The binder covers a mostly loop-built surface of a Serratia DsbA family protein, combining exposed backbone, a charged loop, aromatic patches and a stretch near the N-terminus. It is a 65-residue minibinder with one helix and five strands.

Target sequence: MQPAEAESLSFISPEKIEQSPLQDDNTIVEVFSYACHYCEVNESGVAELEKRLPAGAKLVRLHLSDDSQAGMAAFAPLFATLTIMGIEAQHRPAAYRAIIKENLNLADDKQLSAWLTANGIDEAAYRQARESERVKALLAHMTAVSRYYQINATPSFIVNRKWLALQDREFSAFSRQLLSLLQHDKPLVPRCACSRFGGIWPGATAWTRWPAYRLPVPGWATA

Starting design: MSLLSKRLRELVEQGKLVLVEERSDNGIYEVYRNPDTGRYYVVTKDGTLYIYNPEERRWFAHQLV

A model of the two together, with the target as the first chain:
Amino acid sequence: MQPAEAESLSFISPEKIEQSPLQDDNTIVEVFSYACHYCEVNESGVAELEKRLPAGAKLVRLHLSDDSQAGMAAFAPLFATLTIMGIEAQHRPAAYRAIIKENLNLADDKQLSAWLTANGIDEAAYRQARESERVKALLAHMTAVSRYYQINATPSFIVNRKWLALQDREFSAFSRQLLSLLQHDKPLVPRCACSRFGGIWPGATAWTRWPAYRLPVPGWATA
Amino acid sequence: MSLLSKRLRELVEQGKLVLVEERSDNGIYEVYRNPDTGRYYVVTKDGTLYIYNPEERRWFAHQLV
């Protein structure tokens, strides 16, 4: 039994992995969304992780995708088109900024056209690539990946087709976990599994006053 | 509760995640505990998943999808 894999780290059994749409071992796949704030803030960490990959290993970004092309999946066509045009990495910061900071809907044709022009992207070339068989194939692939791995949070990380991980520690330490899964097929051993707060258990009657539970987490405490 | 993704709901049904607190009213969120690992998770109405790391004493946020 692997309870930790059920929440922040999961392992896909050999029988099930045979059906995975991912073909390559020796990879780390990030499933993300241009609308995901936590994906944006982790981009520098992901770039650093990519620099630290062993020879022959690859980091691959795939956008969250489903048949609805709505919500967090709405920008999968944008990602796929920019990727096939070979310009996704160059424009990724501007796509994040437009969607998250400027609240633009880059799935709306008029707003997309303005954004393409503002960023020096040839709109005719973009529209032609958007309808290409390569973009259609990449979209289908991303949908298959999102569905197979039951992606329910972003960013999610898939290592060697069989480990599904969510960040549960500072990103540099999380990167070491991903590298251990990639290189050694096993999670890092926690430094301490004993009491974390001087013997206070979260289930005690005073757990609501437990400092970590008071959620000094920037995201929901400021929202 | 319906704040969970399908995967997390399955874990609750299996007893692998246990609801330990529900804050209703305006601060709507649910707190879950994995009884095997002692790890804590918070799901909020605005669609955020927080995973607690007791060594760092920090919550790590993710966008539910």

All structures and effects on binding here are computed predictions, not laboratory measurements.

The starting design is the first lead. Its last strand and tail hydrogen-bond to the backbone of target N152, T154 and Q167. Below, residues belong to the binder unless marked as the target's.

## Candidate 1

Relative to the current lead, R7L, L17R, E21R and Y52N make the predicted interaction far weaker. In the lead, R7 hydrogen-bonds to target S10 and Y52, on strand 4, rests against target W210. Losing that donor and ring may matter, but the candidate cannot be placed reliably, so its contacts are unknown.

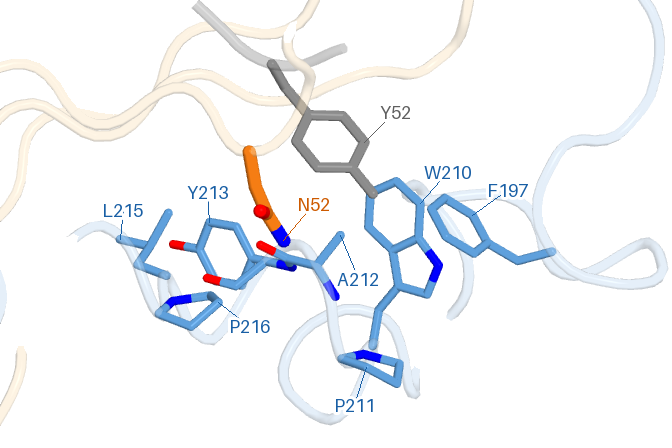
Y52N laid onto the lead's pose near target W210 and Y213, with the old side chain gray, the new one orange and target residues blue. The close-ups each come from a single predicted structure, whose polar contacts are dashed; a bond that most other predictions lack is treated as absent in the text.

## Candidate 2

Together, L3R, G27T and F60Y help predicted binding. On strand 5, Y60 keeps phenylalanine's packing along target Q167 to E170 and adds a hydrogen bond to the target E170 backbone, plausibly through its hydroxyl. R3 brushes target I151 and N152, while T27 makes no lasting contact. The pose shifts, and no single mutation can be credited. All three carry forward.

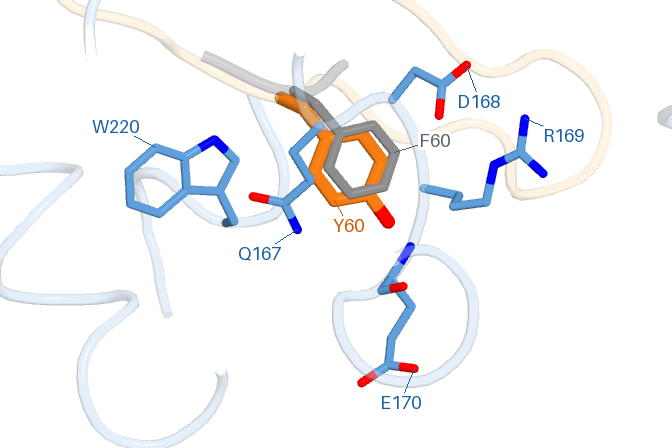
F60Y beside target Q167, D168, R169 and E170.

## Candidate 3

With L17M, E21L, N34S and P54D, the binder is predicted to bind about as tightly. Loop position 54 gives up packing against target W201, and position 17 loosens from target E7, while S34 gains a hydrogen bond to that glutamate. Gains and losses may cancel, and the lead stays.

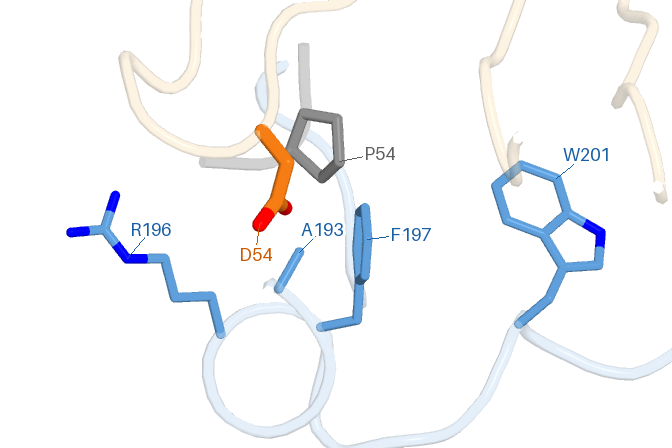
P54D near target R196 and W201.

## Candidate 4

Next come R3N, Y40V and E56W. Predicted call: reduced binding. W56 still lies against target R169 and E170 but lacks glutamate's hydrogen bond to the backbone there. On strand 3, V40 keeps target W207 and trades target G203 for W201. The new packing may not repay the lost polar contact.

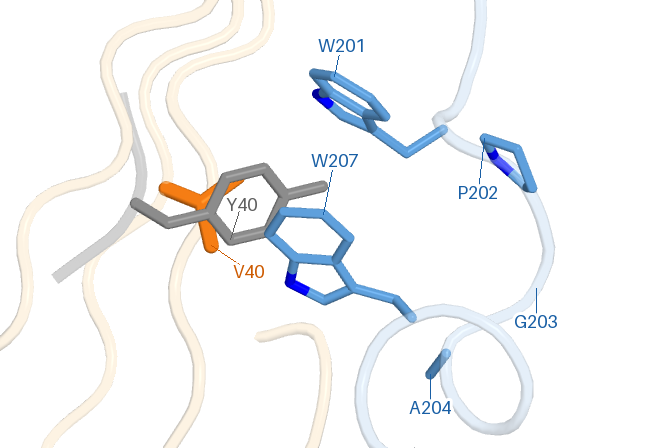
Y40V near target W201, G203 and W207.

## Candidate 5

The R3P, V12I, E21D and Q63R candidate seems, as modelled, to bind less strongly than the current lead. R63 retains the main-chain hydrogen bond with target T154 but loses glutamine's contact with target C36. P3 and D21 lose their predecessors' faint contacts, and I12 stays off the interface.

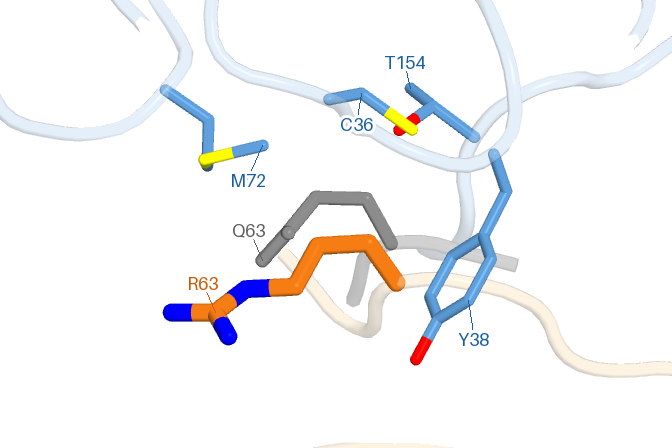
Q63R among target C36, Y38, M72 and T154.

## Candidate 6

Taken as a set, S24I, Y41K, R58S and Q63W are expected to bind the target less tightly than the current lead. On strand 3, K41 replaces tyrosine's hydrogen bond to target E7 with one to the target A6 backbone. W63 loses target C36, perhaps because the indole fits poorly. I24 reaches target A204 and E21 bonds to target W201, apparently without compensating.

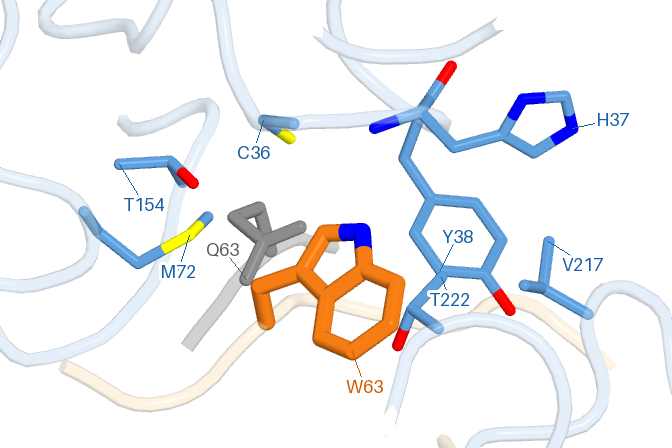
Q63W among target C36, Y38, M72 and T154.

## Candidate 7

Compared with the current lead, L8K, L11I and S24V weaken the computed interaction. Helix residue L11 sits against target A6 and E7, whereas I11 holds neither. Branching nearer the backbone may shorten its useful reach. K8 and V24 find no stable target partner.

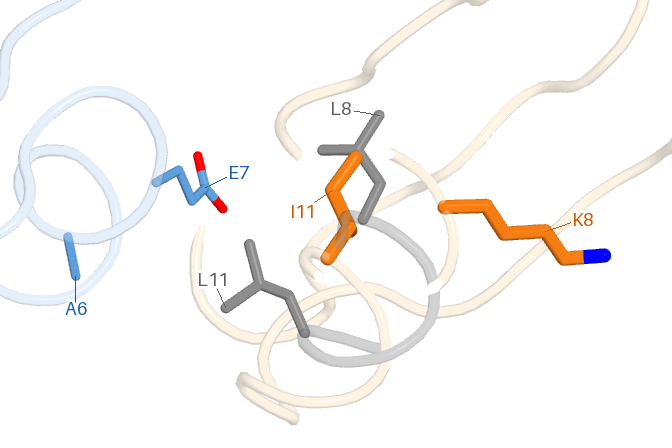
L11I and L8K near target A6 and E7.

## Candidate 8

On evaluation, L11V, V20S, S24E and V31I hurt predicted binding. V11 only grazes target E7, again suggesting that leucine's shape suits this spot. On strand 2, I31 also loses valine's contact with target W210, so the cause may be shared.

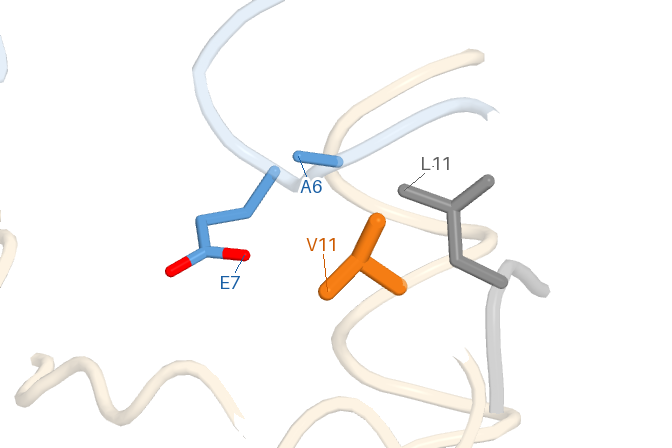
L11V near target A6 and E7.

## Candidate 9

With Y52I, N53R and Q63Y, the modelled binder appears to bind far less tightly. N53 hydrogen-bonds to the target D168 backbone; R53 loses that bond and puts positive charge beside target R169, a likely penalty. E56 also loses its bond to target E170. I52 moves from target P202 to W207 and W210, while Y63 keeps glutamine's contacts and adds target H37.

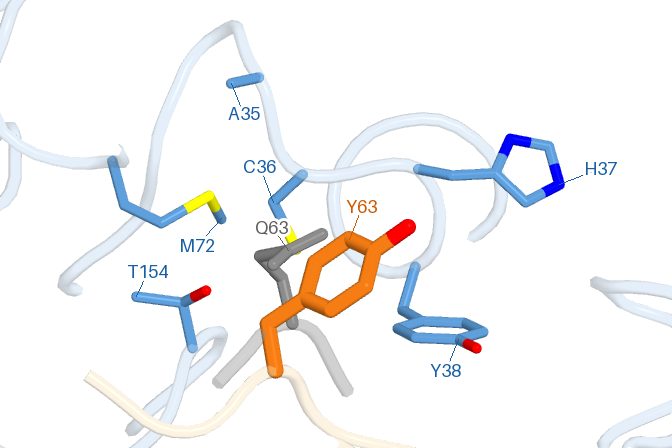
Q63Y among target C36, H37, Y38 and M72.

## Candidate 10

This candidate carries R3L, R7E and A61T. Predicted call: weaker binding. Reversing the charge at helix position 7 switches its hydrogen bond from target S10 to N152. L3 only skims target N152. T61 keeps alanine's contact with target Y38, but T48 loses its own, which may contribute.

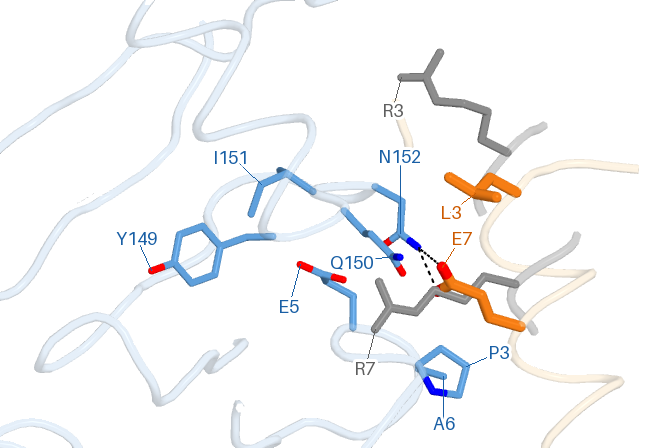
R7E and R3L near target A6, I151 and N152.

## Candidate 11

It seems from the prediction that the L4M, T48I, Y50L and Y52V candidate binds more strongly than the current lead. V52 leaves target P202 for W207 and W210, I48 offers target Y38 a fully nonpolar side chain, and M4 adds target E7 to its contact with target N152. L50 sheds only marginal contacts.

In the shifted pose, E21 hydrogen-bonds to target W201, V31 leans on that ring, and R3 bonds to the target I151 backbone. Better hydrophobic fit is plausible, though I52 reaches the same tryptophans as V52 without rescuing candidate 9. All four mutations carry forward.

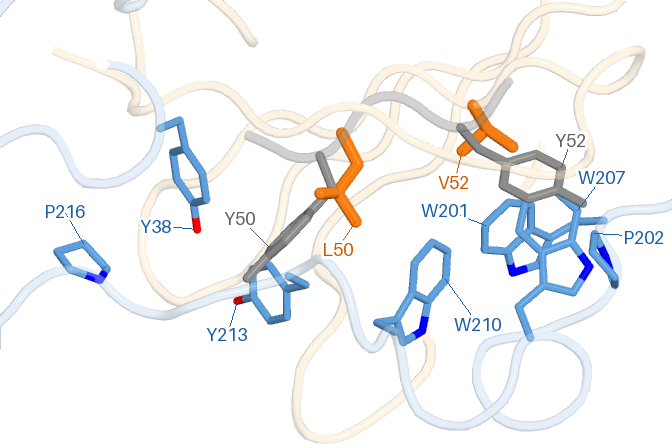
Y50L and Y52V near target Y38, P202, W207 and W210.

## Candidate 12

Taken together, L17Y, N34S and D36R are expected to give looser binding than the current lead. All three positions go from slight contacts to engaging target E7, Y17 and S34 by hydrogen bonds and R36 by a salt bridge. R39 loses target P190 and E56 its packing against target E170, but the contacts do not readily explain the decline.

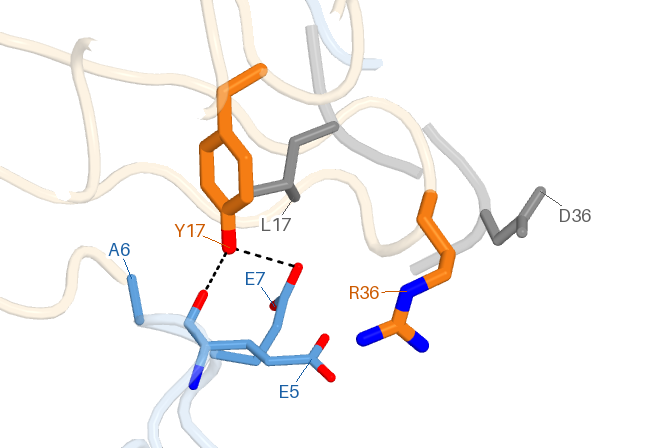
L17Y and D36R near target E5, A6 and E7.

## Candidate 13

Relative to the current lead, V52Y, R58K, H62M and L64A leave the predicted interaction about unchanged. Y52 returns from the tryptophans to target P202. M62 keeps target L166 and adds target A153, but lacks histidine's bond to the target Q167 backbone. E21 loses its bond to target W201, while R3 gains a salt bridge with target D66. These may balance, and the lead stays.

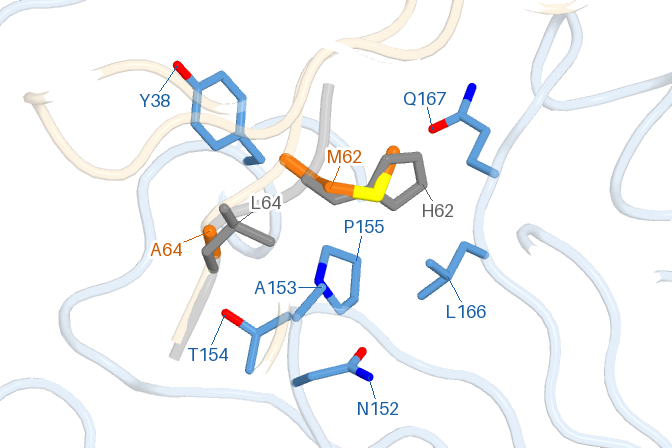
H62M and L64A near target A153, L166 and Q167.

## Candidate 14

In combination, K6R, E21A, P35V and T44M hurt computed binding severely. On strand 1, A21 cannot make glutamate's hydrogen bond to target W201, and none of the new side chains holds the target. V31 also leaves target W201, and the helix loses contacts with target I151 and N152. Since candidate 13 tolerates losing the E21 bond, the wider rearrangement may matter more.

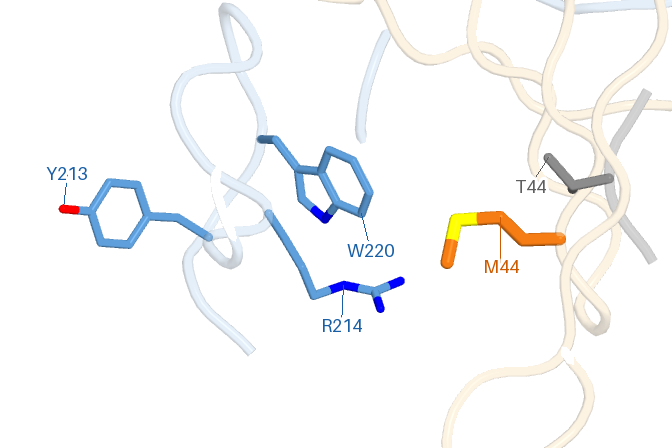
T44M near target Y213, R214 and W220.

## Candidate 15

With R7G, L11F and R57L, the binder is predicted to bind far less tightly. In the lead, R7 forms a salt bridge with target E7 and L11 sits against target A6 and E7. Glycine removes the charge and may loosen the helix, while phenylalanine adds bulk. No dependable pose emerges to check either idea.

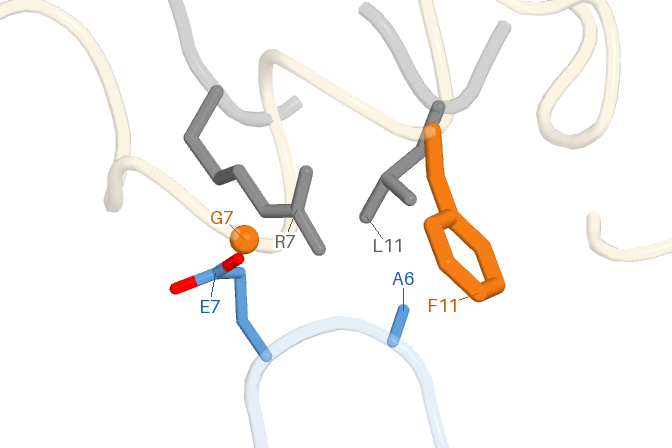
L11F and R7G laid onto the lead's pose near target A6 and E7.

## Candidate 16

The mutations here are E21L, T44Q and L64A. Predicted call: greatly reduced binding. L21 exchanges the hydrogen bond to target W201 for packing against target W207, and V31 again leaves target W201. Q44 gains target Y213, while A64 remains peripheral. E21L and L64A each appear in an earlier neutral candidate, so replacing T44 is also suspect, although E21L is now in a different background.

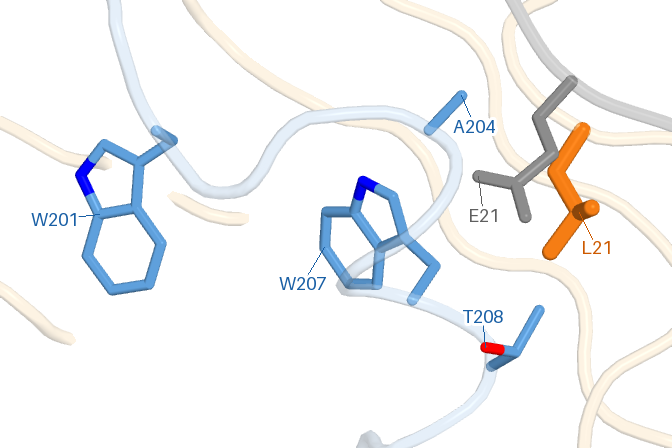
E21L near target W201 and W207.

## What the target favors

The best design by prediction is candidate 11, carrying L3R, L4M, G27T, T48I, Y50L, Y52V and F60Y, and its interface is modelled confidently.

Final sequence: MSRMSKRLRELVEQGKLVLVEERSDNTIYEVYRNPDTGRYYVVTKDGILLIVNPEERRWYAHQLV

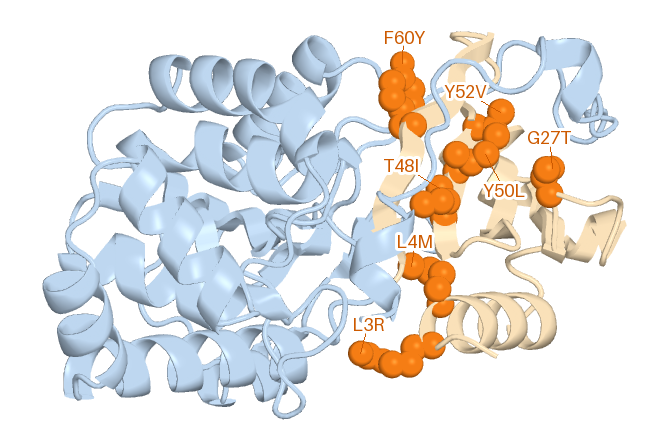
The final complex, with the target pale blue, the binder pale orange and side chains that differ from the start as orange spheres.

The predictions favor hydrogen bonds to exposed target backbone: N53 to target D168, E56 and Y60 to target E170, and the main chain of Q63 and V65 to target T154 and N152. Around these they favor nonpolar packing, with I48 on target Y38, V31 beside E21 on target W201, and V52 and W59 on target W207 and W210, though tyrosine also appears tolerated at 52. On the helix, they favor R3 and M4 near target N152, and R7 and L11 at target E7.

They disfavor positive charge at 53 beside target R169, larger replacements for Q63, β-branched or aromatic residues at 11, and replacing E21 and T44 together. Extra polar contacts with target E7 do not ensure a predicted gain. Because every candidate combines mutations, each of these preferences remains an inference.